Biochemist: A leucine on one of the target's helices sits ringed by side chains from our starting nanobody. The target is a putative acyl carrier protein from Corynebacterium.

Target sequence: MELSQRLDLGKLGLDATTSDEPAPLEGDTMAQLAGLLVQVGAVEDADEISGTDTLDSLGVDSLTRIELAVRVEEQFGVQIDEGLWNSWATLSDAAAHLDQNSSP

Starting nanobody: QVQLVESGGGLAQAGGSLRLSCAASGRTLSNYIMAWFRQPPGKEREFVAAGAASSPFRYYADSVKGRFTISRDNAKNTVYLQMNSLKPEDTAVYYCAARERFRGPYHHLIEYWGQGTQVTVSS

Modelled complex:
């Protein structure tokens, strides 16, 4: 399993710029979070995700966590600071917060 | 194409401070996640800190939380790492990295790396 995105530097990223806008995510909040995890390359299939997963258990590297945080802010209309981010022990914690705090 | 050049490394005593700079040329950093990594002697390169221009969120390795701060100055196209309360364990070559923000479902993360700057912390 490739945990470090440094292994993909330069050689793989050159082909990735042909589409500038990700497809809109659908479904409930957990489905949307799973879709974001697929988009950032943390998992290959959204069906691999459960609410008890953590970013550690999914092997998400540190720069991918920044990308994910930014995408969550954009997708759900929220602002994430370190305190909020650290309060989300599992994906279910994140989904519950986002359900209550999302803005159209 | 982005070129990154680190500076500000050197010798410090434990408990001291250093400020590393990473000057970028070629493109502005506004669409990049900027990060610092370090490679301690005889060890693999490890993550230190990262942030993006579009968010106040900053992410730090547990070993540096509360001591190091990543920041950027868009006018100078430069990213900084303020290192306080230095420990001998912080001895490493420090690398600046820039990763283009993901823009579509088929993006791979393009990363640019500087040459590194040595930080040595004596006890």

Structural biologist: That is target L63, numbering each chain sequentially rather than by an antibody scheme. Binder I33, A35, F37, F47 and R99 surround it. Every structure and binding effect here is computed, and none is measured.

Biochemist: The first round replaces I with L at position 110, in CDR3.

Structural biologist: Predicted binding is about unchanged, so I110 stays. It has no steady target contact, and the leucine variant cannot be placed reliably.

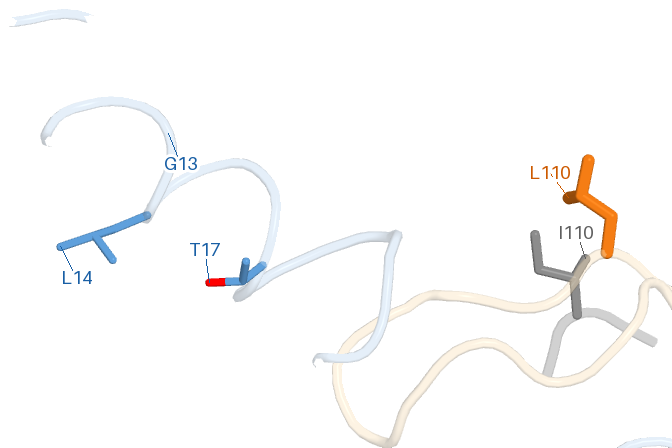
I to L at 110 near target G13, L14 and T17, with the old side chain gray, the new orange and target residues blue. Here and below, any dashes link polar atoms that lie close in one sampled model; the text goes by what most predictions agree on, which may be fewer bonds.

Biochemist: What about F to S at position 102, also in CDR3?

Structural biologist: The score is level, and we keep phenylalanine. The pose shifts, and packing against target Q39 and E67 gives way to a hydrogen bond with the Q39 backbone. Binder backbone bonds to target E67 and R71 persist, so the ring seems dispensable.

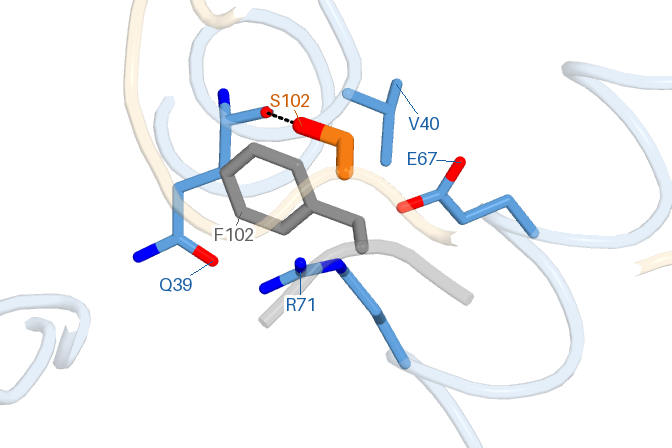
F to S at 102, with target Q39, V40, E67 and R71.

Biochemist: And A to I at position 52, in CDR2?

Structural biologist: The modelled interface improves, making this the working design. Both residues only graze target I66 and V70, though a larger hydrophobic group plausibly suits that nonpolar patch. Elsewhere, binder Y60 gains contact with target E82, while binder R103 loosens from target D20.

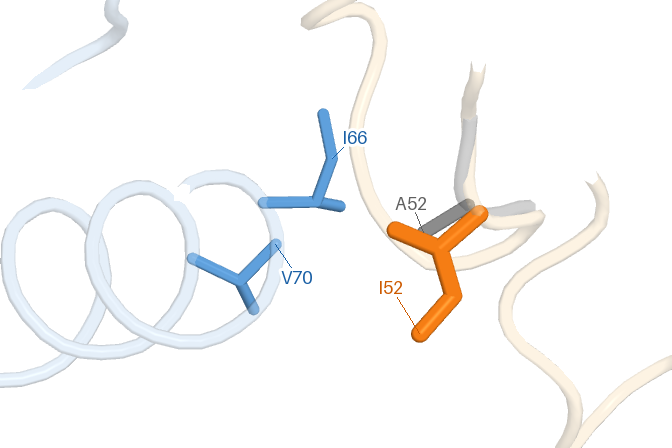
A to I at 52, with target I66 and V70.

Biochemist: Next is R to I at position 103, in CDR3.

Structural biologist: Predicted binding is weaker, so arginine remains. It only brushes target D20, but a positive charge may suit that acidic neighbor. The variant has no dependable pose to confirm this.

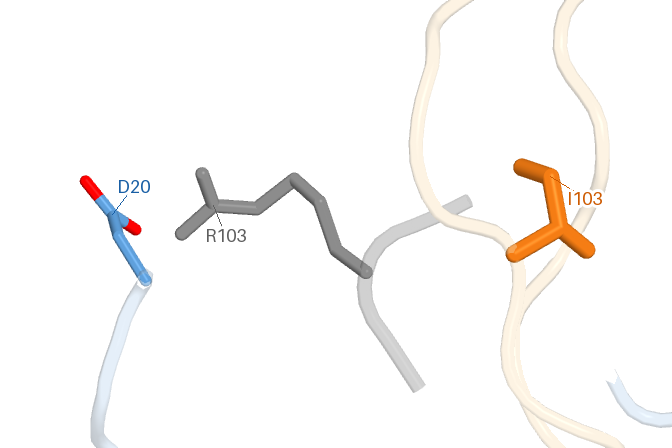
R to I at 103 beside target D20, with the variant laid onto the earlier pose.

Biochemist: How does I to S at position 52 fare?

Structural biologist: It is inferior by the score, and isoleucine stays. The variant's placement is uncertain, but a small polar group presumably offers target I66 and V70 little.

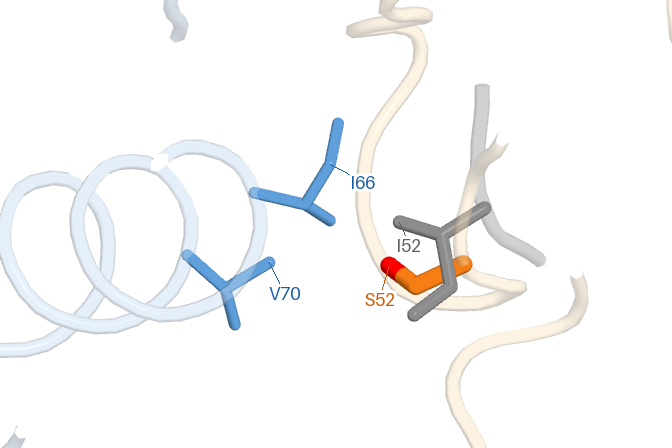
I to S at 52, with target I66 and V70.

Biochemist: Then R to N at position 101, in CDR3?

Structural biologist: Predicted binding hardly moves, and we retain arginine. It lies against target E67 and V70 and forms salt bridges with E67 and E74, whereas asparagine just skims E67. Binder F102 loses contacts too. Relief from repulsion by nearby target R71 might offset these losses.

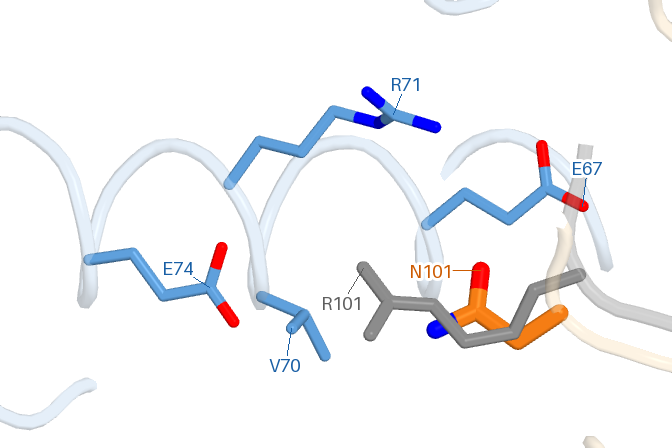
R to N at 101, with target E67, V70, R71 and E74.

Biochemist: What does F to P at position 102 do?

Structural biologist: Predicted binding is stronger, and proline joins the working design. It keeps the packing against target V40 and E67 and the backbone bond to R71, but loses the Q39 contact and, lacking an amide hydrogen, the bond to E67. The pose shifts, with binder I52 settling against target E67 and V70 while some other contacts lapse. Since serine made no difference, proline's rigidity may be what helps.

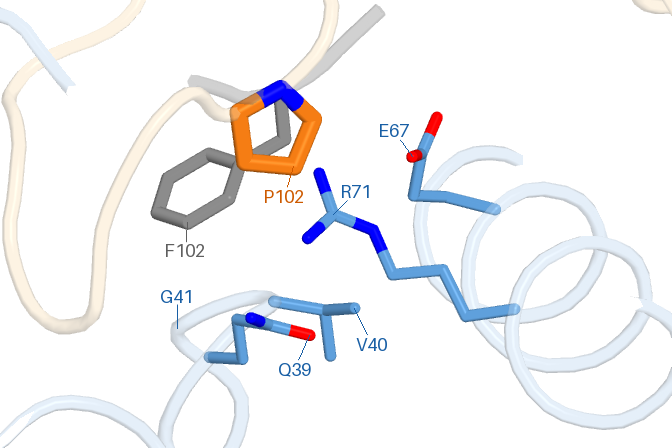
F to P at 102, with target Q39, V40, G41, E67 and R71.

Biochemist: Over in CDR1, S to D at position 30?

Structural biologist: This variant is superior by the score and is carried forward. Neither residue touches the target steadily. A salt bridge appears between binder R103 and target D20, but any benefit from the replacement looks indirect.

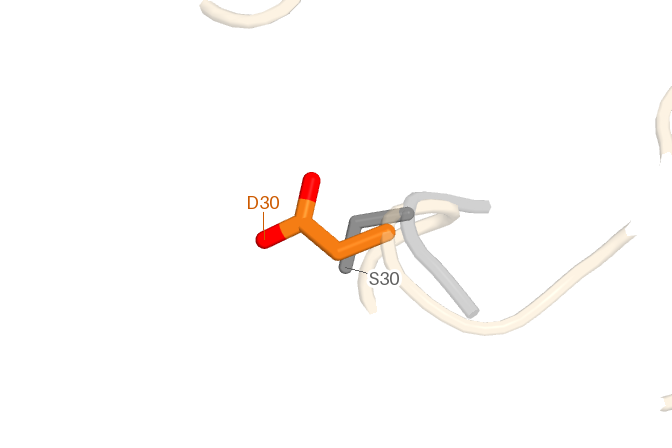
S to D at 30, with no target residue near enough to draw.

Biochemist: And H to E at position 108, in CDR3?

Structural biologist: The modelled interface holds steady, so histidine stays. Neither side chain has a lasting target contact, which may be why the charge matters little.

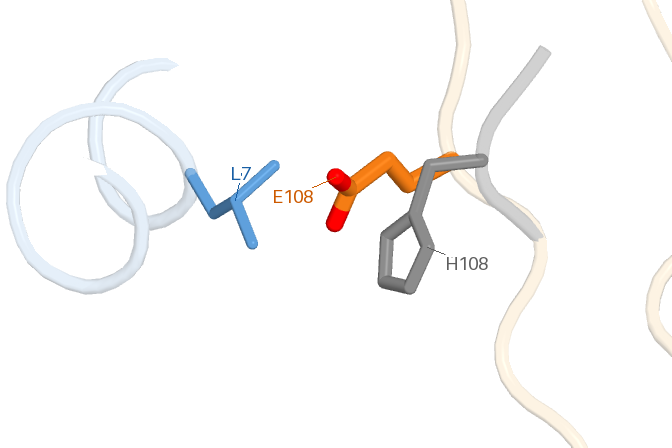
H to E at 108 near target L7, with the old binder laid onto the new pose.

Biochemist: Next door, L to P at position 109?

Structural biologist: The modelled interface improves, and the working design takes this proline. Like leucine, it has no steady target contact. However, binder P105 now rests against target E44, and binder A50 against target I66. Proline may stiffen CDR3 in a useful shape.

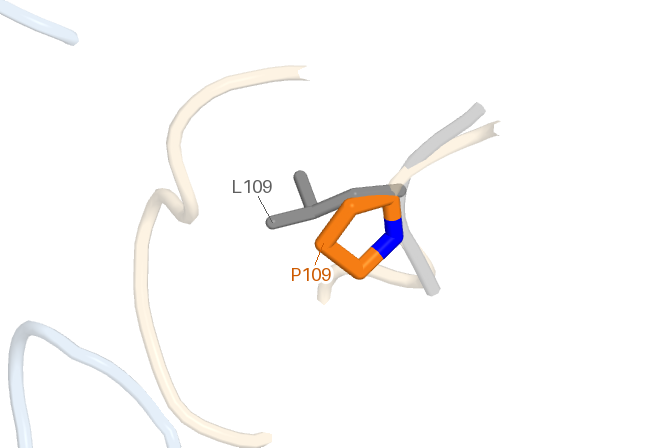
L to P at 109, with no target residue near enough to draw.

Biochemist: What happens with R to L at position 101?

Structural biologist: Predicted binding is far weaker, and the replacement is dropped. Arginine pairs with target E67, while the leucine variant finds no reliable pose. Asparagine was tolerated in an earlier design, so the trouble is probably a greasy side chain among charged residues, more than the missing salt bridge.

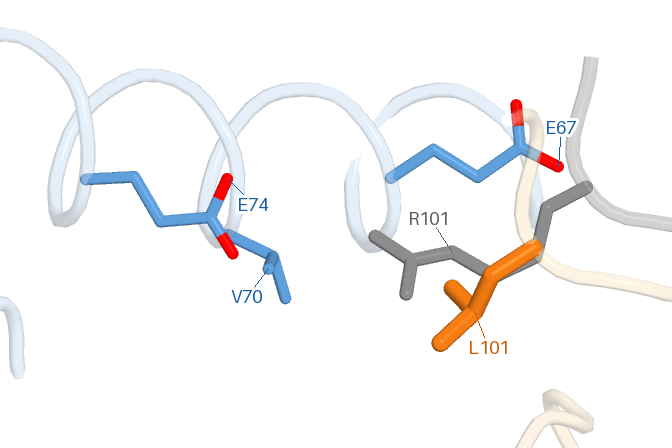
R to L at 101, with target E67, V70 and E74.

Biochemist: How about P to Y at position 105, in CDR3?

Structural biologist: The modelled interface deteriorates sharply, so proline remains. It sits against target V38 and E44, whereas tyrosine meets P22, V38 and Q39. Binder Y106 gains contact with target G41, but binder G104 loses its backbone hydrogen bond to the target Q39 backbone. The bulkier, less constrained residue seems to disturb the loop's fit.

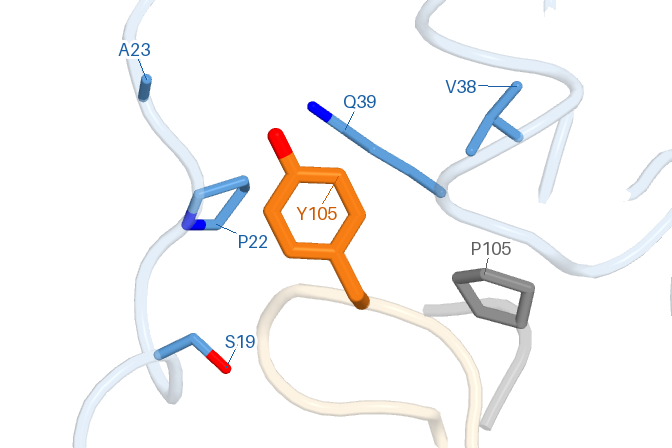
P to Y at 105 near target S19, P22, A23, V38 and Q39, with the old binder laid onto the new pose.

Biochemist: And I to V at position 110?

Structural biologist: It ties by the score, leaving isoleucine in place. Neither engages the target consistently, and binder A50 slips off target I66 at no evident cost.

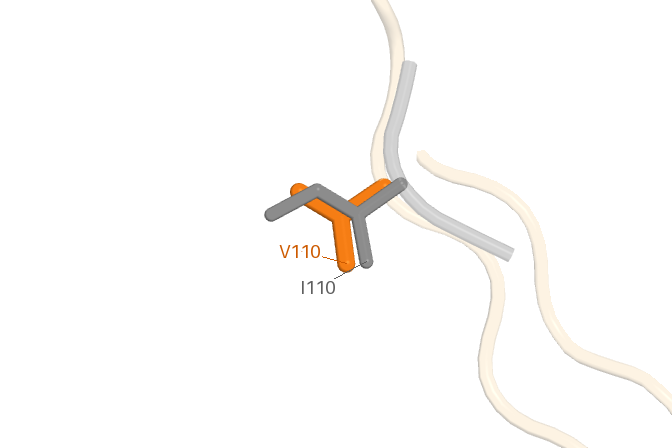
I to V at 110, with no target residue near enough to draw.

Biochemist: What about R to K at position 103?

Structural biologist: Predicted binding is much the same, and arginine stays. In the working design it now only grazes target Q39, while lysine forms a salt bridge with target D20. Given the isoleucine result, a long, positive side chain seems to matter more than a particular contact.

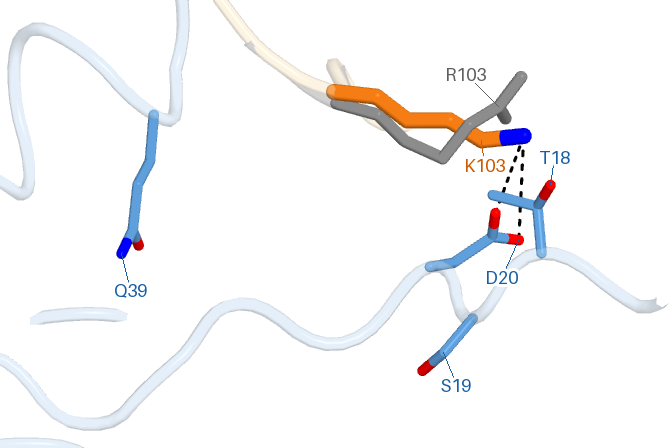
R to K at 103, with target T18, S19, D20 and Q39.

Biochemist: In CDR2, F to W at position 57?

Structural biologist: Tryptophan is inferior by the score and is set aside. Both rings lie against target I66, A69, I80, D81, E82 and W85, but binder A50 loses contact with I66. Perhaps the larger ring crowds a pocket that phenylalanine already fills.

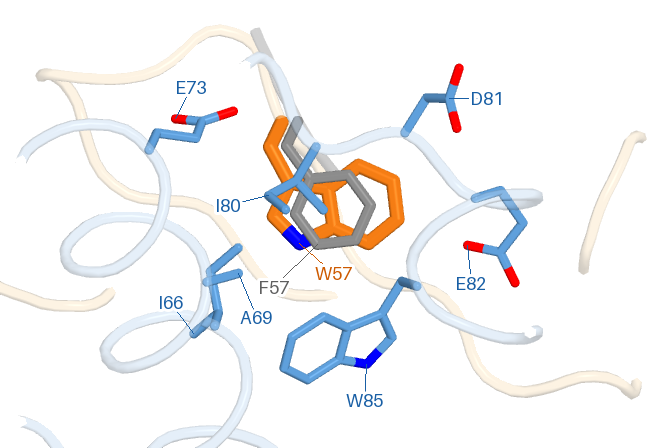
F to W at 57, with target I66, A69, E73, I80, D81, E82 and W85.

Biochemist: And S to L at position 55, in the same loop?

Structural biologist: The modelled interface deteriorates, so we keep serine. Both touch target V70, but leucine has no hydroxyl to hydrogen-bond with target E73. Binder F47, I52 and F57 also lose contacts, suggesting that the extra bulk unsettles its surroundings.

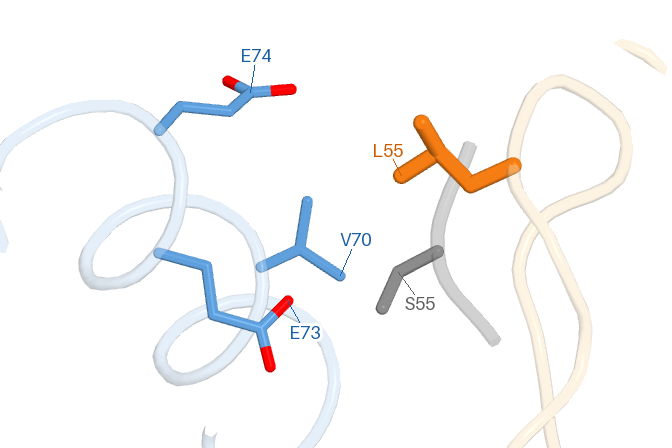
S to L at 55, with target V70, E73 and E74.

Biochemist: Which design comes out best overall?

Structural biologist: The one carrying A to I at position 52, F to P at position 102, S to D at position 30 and L to P at position 109. Its predicted binding is far stronger than the starting nanobody's, although confidence in the modelled interface is only moderate.

Final nanobody: QVQLVESGGGLAQAGGSLRLSCAASGRTLDNYIMAWFRQPPGKEREFVAAGIASSPFRYYADSVKGRFTISRDNAKNTVYLQMNSLKPEDTAVYYCAARERPRGPYHHPIEYWGQGTQVTVSS

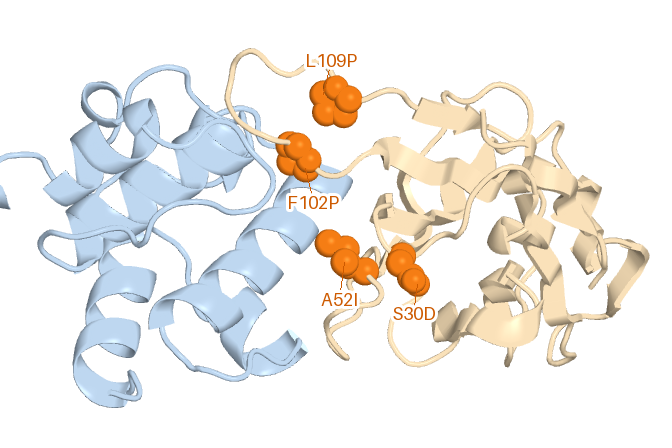
The whole final complex, with the target pale blue, the binder pale orange and the changed side chains as orange spheres.

Biochemist: So what does this target want from a binder?

Structural biologist: The predictions favor a hydrophobic center with polar edges. Binder I33, A35, F37 and F47 cover target L63, while A50, I52, F57 and Y59 cover target I66. Salt bridges link binder R99 to target D61 and binder K65 to target E82. Of those binder positions, only 52 and 57 were varied, and they favor isoleucine and phenylalanine respectively.

At the edges, the models prefer a small hydrogen-bonding residue at binder position 55, a polar one at 101 and a positive one at 103. Prolines at 102, 105 and 109 appear to help shape CDR3, where G104 bonds to the target backbone. Aspartate at 30 is favored without a clear structural reason.

The replacements to avoid, on these predictions, are greasy side chains at 55, 101 and 103, serine at 52, and bulkier rings at 57 and 105.